# Nanobody substitutions against a bacterial HTH ArsR-type domain-containing protein

Target sequence: MPELDPIIHAPNRLRICAMLATSAELDFRLLKAQLDVSDSVLSKQLKALEDANYIEAKKRSYNGRPRTWVSLTDLGQLAFNNHVAALKSIINND

Starting nanobody, numbered sequentially like the target: QVQLVESGGGLVQAGGSLRLSCAASGITFSNYWMAWYRQDPGKQRALVARIDTLGSTYYDDSVKGRFTISRDNAKNTVHLQMNSLKPEDTAVYYCNAIDKDTGDRYWGQGTQVTVSS

All structures and outcomes here come from comparing computed models, and none is measured.

## Round 1

What does arginine in place of Thr53, in the nanobody's CDR2, do? It is predicted to be harmful. Threonine hydrogen-bonds to the target's Glu3 through both backbone and side chain, whereas the arginine variant has no reliable docking. Its charge suits glutamate, but its length may not fit at such close range.

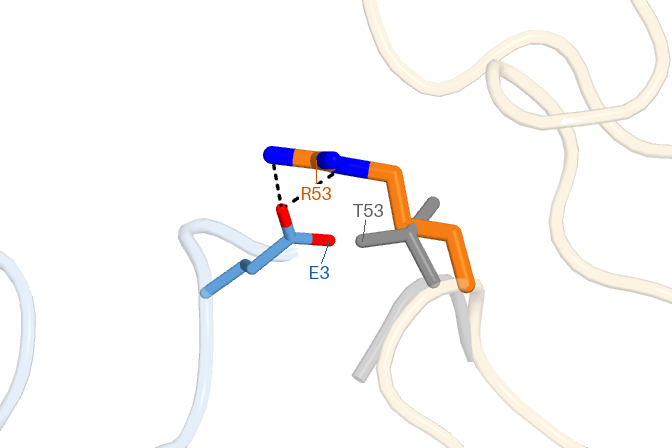
Arginine (orange) in place of Thr53 (gray), with the target's Glu3 (blue). Only one of the repeated predictions is pictured each time, with dashes for its possible hydrogen bonds; only those that persist from model to model count as bonds in the text.

## Round 2

How does glutamate in place of CDR2's Tyr58 fare? Predicted binding is reduced. The tyrosine ring rests against the target's Leu75, on a helix, and a charged carboxylate is probably a poor partner for that greasy side chain. The variant's placement is uncertain.

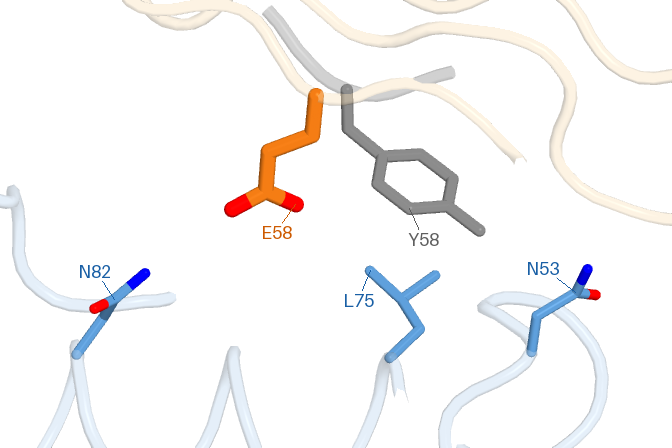
Glutamate in place of Tyr58, with the target's Asn53, Leu75 and Asn82.

## Round 3

What follows from asparagine in place of Ser56, also in CDR2? The variant is predicted to bind more tightly and becomes the incumbent, the design that later substitutions build on. Serine has no consistent partner, while the longer asparagine just reaches the target's Met1. In the framework, Gln44 now meets the target's Glu50, and the Leu47 backbone hydrogen-bonds to the target's Asn53. The gain may therefore come partly from a small shift of the whole nanobody.

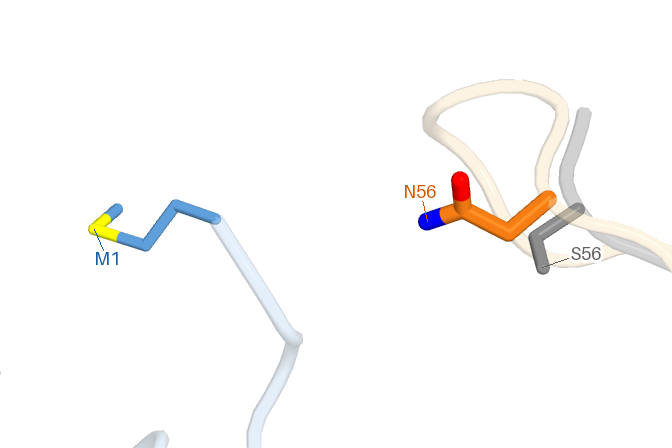
Asparagine in place of Ser56, with the target's Met1.

## Round 4

What about serine in place of Asp99, in CDR3? This is predicted to diminish binding, so aspartate stays. Both residues only graze the target's Pro6, and the contacts do not explain the difference.

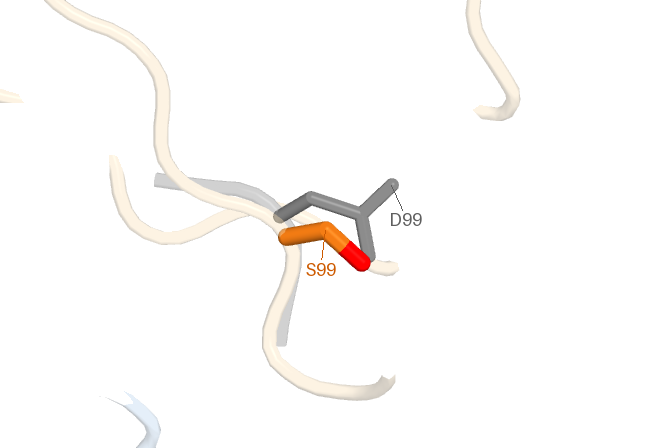
Serine in place of Asp99, with no target residue near enough to draw.

## Round 5

What is the effect of phenylalanine in place of CDR2's Asp52? Predicted binding is sharply reduced. Aspartate lies against the target's Glu3 despite their shared negative charge. Phenylalanine removes that repulsion, yet the variant cannot be placed with confidence, perhaps because the ring is too bulky here.

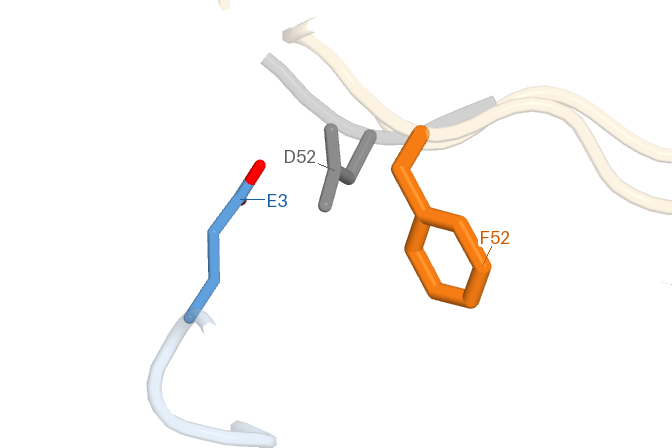
Phenylalanine in place of Asp52, with the target's Glu3.

## Round 6

How does the nanobody respond to valine in place of Thr53? The substitution is predicted to be very harmful. Valine has nearly threonine's shape but lacks the hydroxyl that bonds to the target's Glu3, and no dependable binding arrangement emerges. This suggests that the hydrogen bond matters beyond simply filling the space.

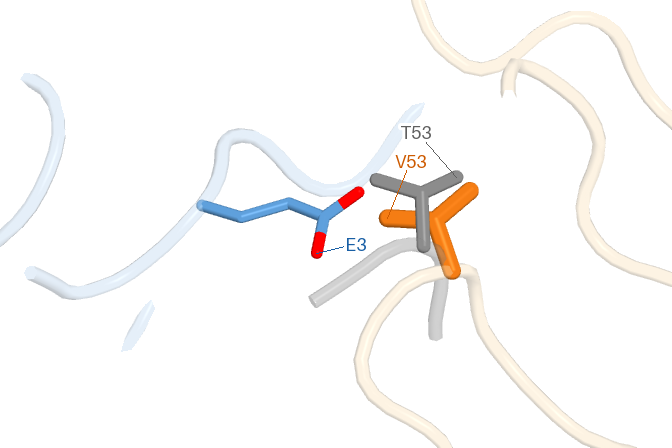
Valine in place of Thr53, with the target's Glu3.

## Round 7

What happens with tryptophan in place of Gly103, in CDR3? The variant is predicted to bind far more weakly. Glycine brushes the target's Pro6, while the tryptophan version has no trustworthy docking. A large ring may crowd the site or disturb a turn that relies on glycine's flexibility.

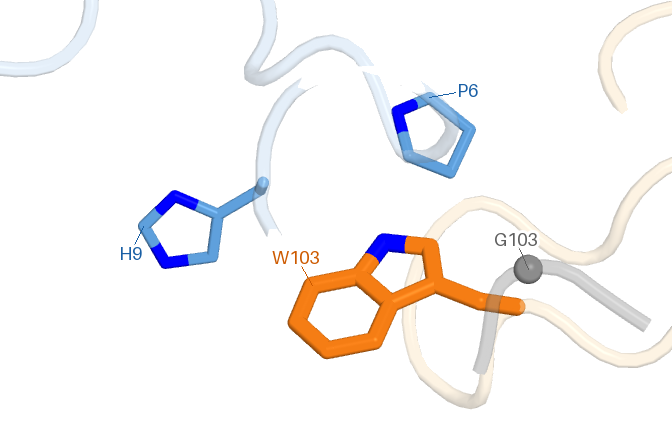
Tryptophan in place of Gly103, with the target's Pro6 and His9.

## Round 8

And aspartate in place of Gly103? It is predicted to diminish binding greatly. Glycine's light touch on the target's Pro6 again gives way to an uncertain placement. With two such different side chains both unfavorable, the position plausibly depends on glycine's tiny size or backbone freedom.

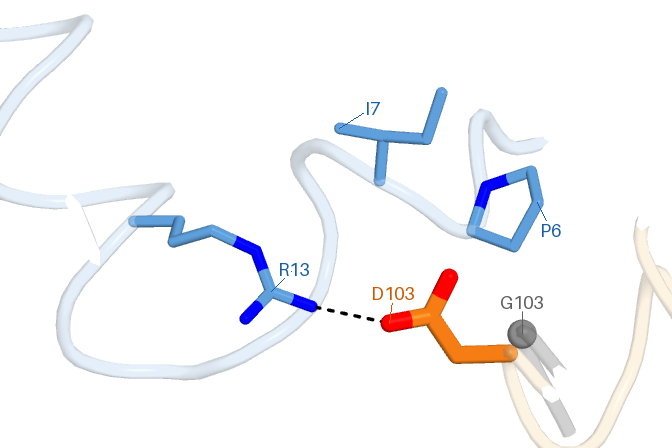
Aspartate in place of Gly103, with the target's Pro6, Ile7 and Arg13.

## Round 9

What does arginine in place of CDR3's Lys100 bring? Predicted binding is essentially unchanged, and the incumbent keeps lysine. Lysine skims the target's Glu3 and Pro6, whereas arginine lies against Glu3 and forms a salt bridge with it. The nanobody's Arg105 also settles against the target's Asp51. These additions bring no net gain, possibly because exposed charges are already well served by water.

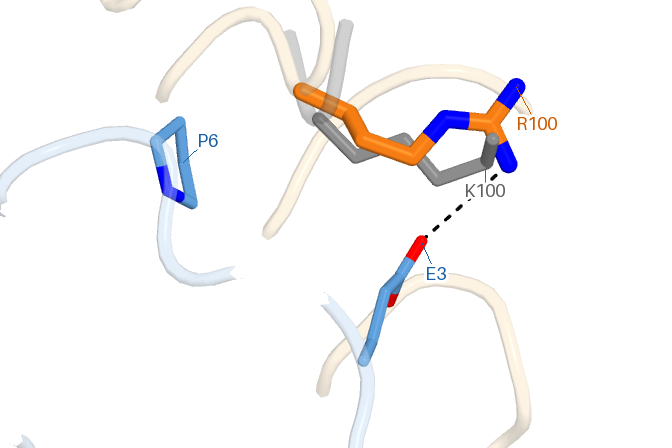
Arginine in place of Lys100, with the target's Glu3 and Pro6.

## Round 10

How does leucine in place of Ile98, in CDR3, compare? Predicted binding is greatly reduced. Both isomers press against the target's hydrophobic Pro6 and Ile7. With leucine, however, the nanobody's Leu47 loses its backbone hydrogen bond to the target's Asn53, and its Arg105 loses a salt bridge to the target's Asp51. The different branching may nudge the nanobody out of register.

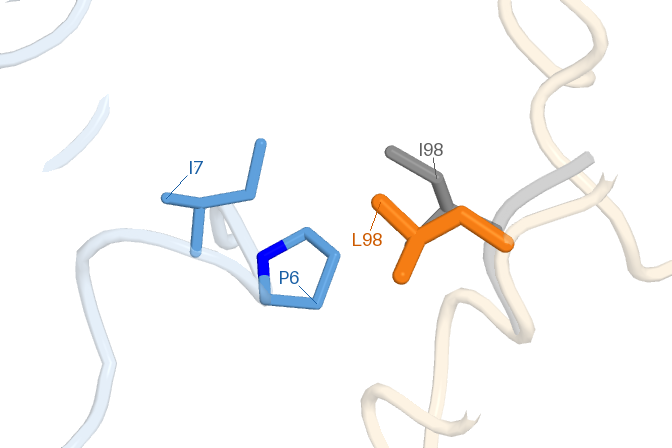
Leucine in place of Ile98, with the target's Pro6 and Ile7.

## Round 11

What comes of glycine in place of Thr53? It is predicted to be strongly harmful. Threonine's hydrogen bonds and snug fit with the target's Glu3 dwindle to a faint contact. The nanobody's Lys100 gains a salt bridge to Glu3, but Gln44 and Leu47 lose their holds on the target's Glu50 and Asn53. Taken with arginine and valine, this points to a need for a short hydrogen-bonding side chain.

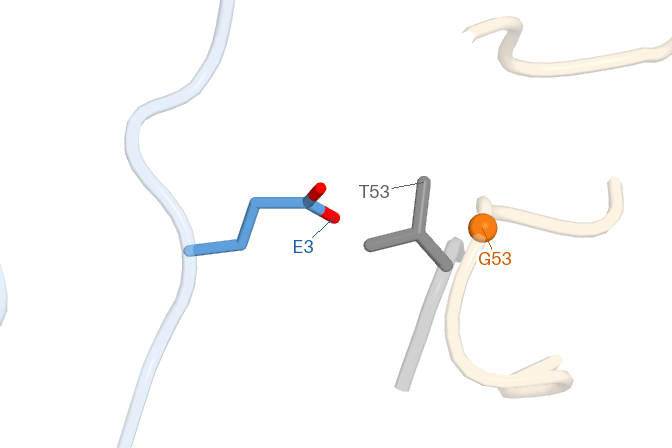
Glycine in place of Thr53, with the target's Glu3.

## Round 12

What does proline in place of Ile98 do? The nanobody is predicted to bind much more weakly. Isoleucine covers the target's Pro6 and Ile7, while the proline variant finds no convincing position. Proline reaches less far and constrains the backbone, so, as with leucine, nonpolar character seems insufficient without the matching shape.

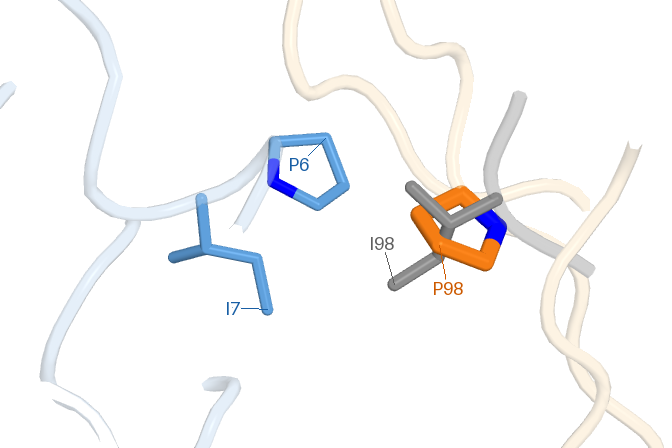
Proline in place of Ile98, overlaid on the earlier design's pose, with the target's Pro6 and Ile7.

## Round 13

How does lysine in place of Trp33, in CDR1, perform? Predicted binding is severely reduced. Tryptophan hydrogen-bonds to the target's Glu3 and lies across Asp5 and Pro6 in the same loop. Lysine could complement the acids, but its docking is uncertain, probably because a flexible chain cannot replace the broad ring.

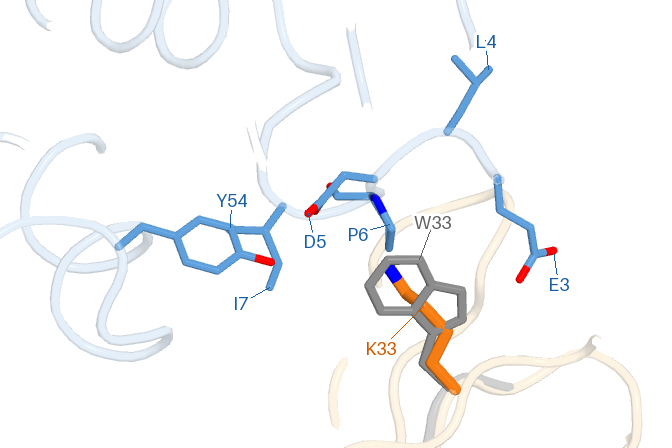
Lysine in place of Trp33, overlaid on the earlier design's pose, with the target's Glu3 to Ile7 and Tyr54.

## Round 14

What results from lysine in place of Asp52? The substitution is predicted to be highly harmful. Reversing the charge beside the target's Glu3 could turn repulsion into attraction, yet the variant has no reliable placement. Since phenylalanine also fares poorly, aspartate's compactness or a role in shaping CDR2 may outweigh its awkward charge.

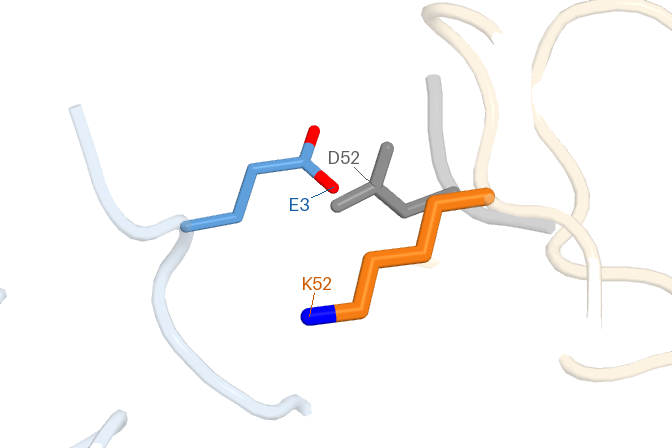
Lysine in place of Asp52, with the target's Glu3.

## Round 15

What is the effect of methionine in place of CDR3's Arg105? It is predicted to boost binding greatly, and the variant, which retains Asn56, becomes the incumbent. Arginine's salt bridge to the target's Asp51 gives way to light contacts with the target's Ile7, Asp51 and Ala52, and the nanobody's Gln44 no longer nestles against the target's Glu50. An uncharged side chain may suit this partly hydrophobic spot, though such slight contacts do not fully explain the gain.

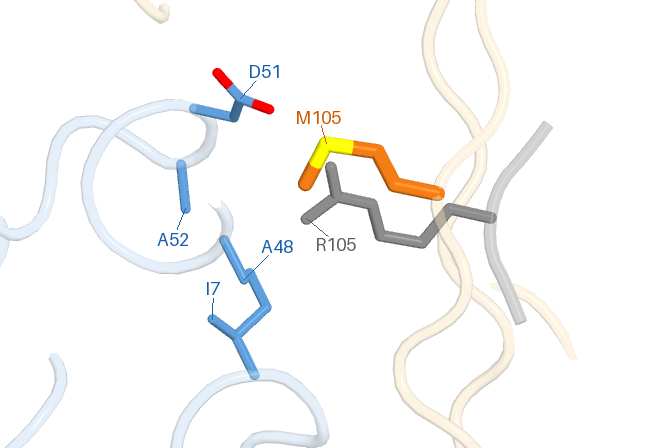
Methionine in place of Arg105, with the target's Ile7, Ala48, Asp51 and Ala52.

## Round 16

How does serine in place of Trp33 fare? It is predicted to diminish binding drastically, so tryptophan stays. The ring hydrogen-bonds to the target's Glu3 and spans Glu3, Asp5 and Pro6, whereas the serine variant's docking is unresolved. Like lysine, serine can donate a hydrogen bond, suggesting that the missing ingredient is the aromatic surface.

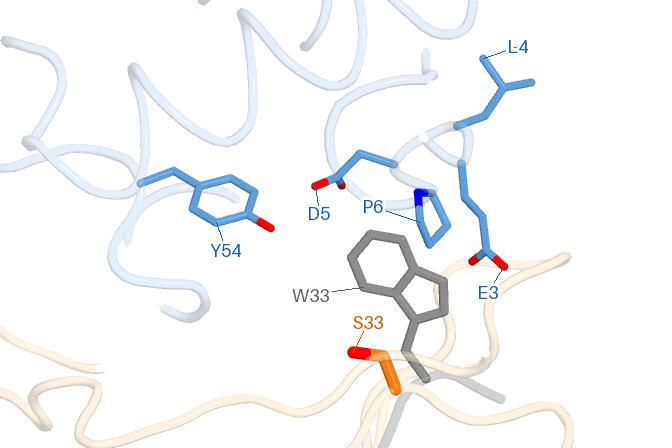
Serine in place of Trp33, with the target's Glu3 to Pro6 and Tyr54.

## What the predictions favor

The best design carries asparagine in place of Ser56 and methionine in place of Arg105. It is predicted to bind far more tightly than the starting nanobody, with a confidently modelled interface.

Final sequence: QVQLVESGGGLVQAGGSLRLSCAASGITFSNYWMAWYRQDPGKQRALVARIDTLGNTYYDDSVKGRFTISRDNAKNTVHLQMNSLKPEDTAVYYCNAIDKDTGDMYWGQGTQVTVSS

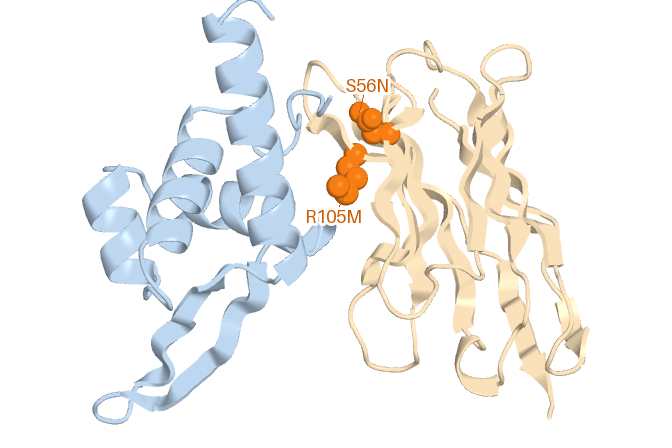
The final complex, with the target pale blue, the nanobody pale orange and the substituted side chains as orange spheres.

The predictions favor a close fit around the target's N-terminal loop. The nanobody's Trp33 supplies a broad ring, Thr53 a short hydrogen-bonding side chain for the target's Glu3, and Ile98 a branched hydrophobic surface for the target's Pro6 and Ile7. Compact Asp52 and flexible Gly103 are worth keeping, as is Asp99. The amide-bearing Asn56 is favored too, and in the final model it hydrogen-bonds to the backbone of the target's Met1.

Further along the target, Leu75 and Leu78 appear to suit the ring of the nanobody's Tyr58, and uncharged methionine is preferred at nanobody position 105. Hydrogen bonds from the nanobody's Gln44, Arg45, Leu47 and Arg50 to the target's Glu50, Asn53 and Tyr54 complete the modelled interface, though these positions go untested.

The main things to avoid are reshaping the close-fitting side chains and adding positive charge merely because the target is acidic nearby. Such charge is predicted to be harmful at nanobody positions 33, 52 and 53, and arginine's salt bridge at position 100 leaves predicted binding about the same.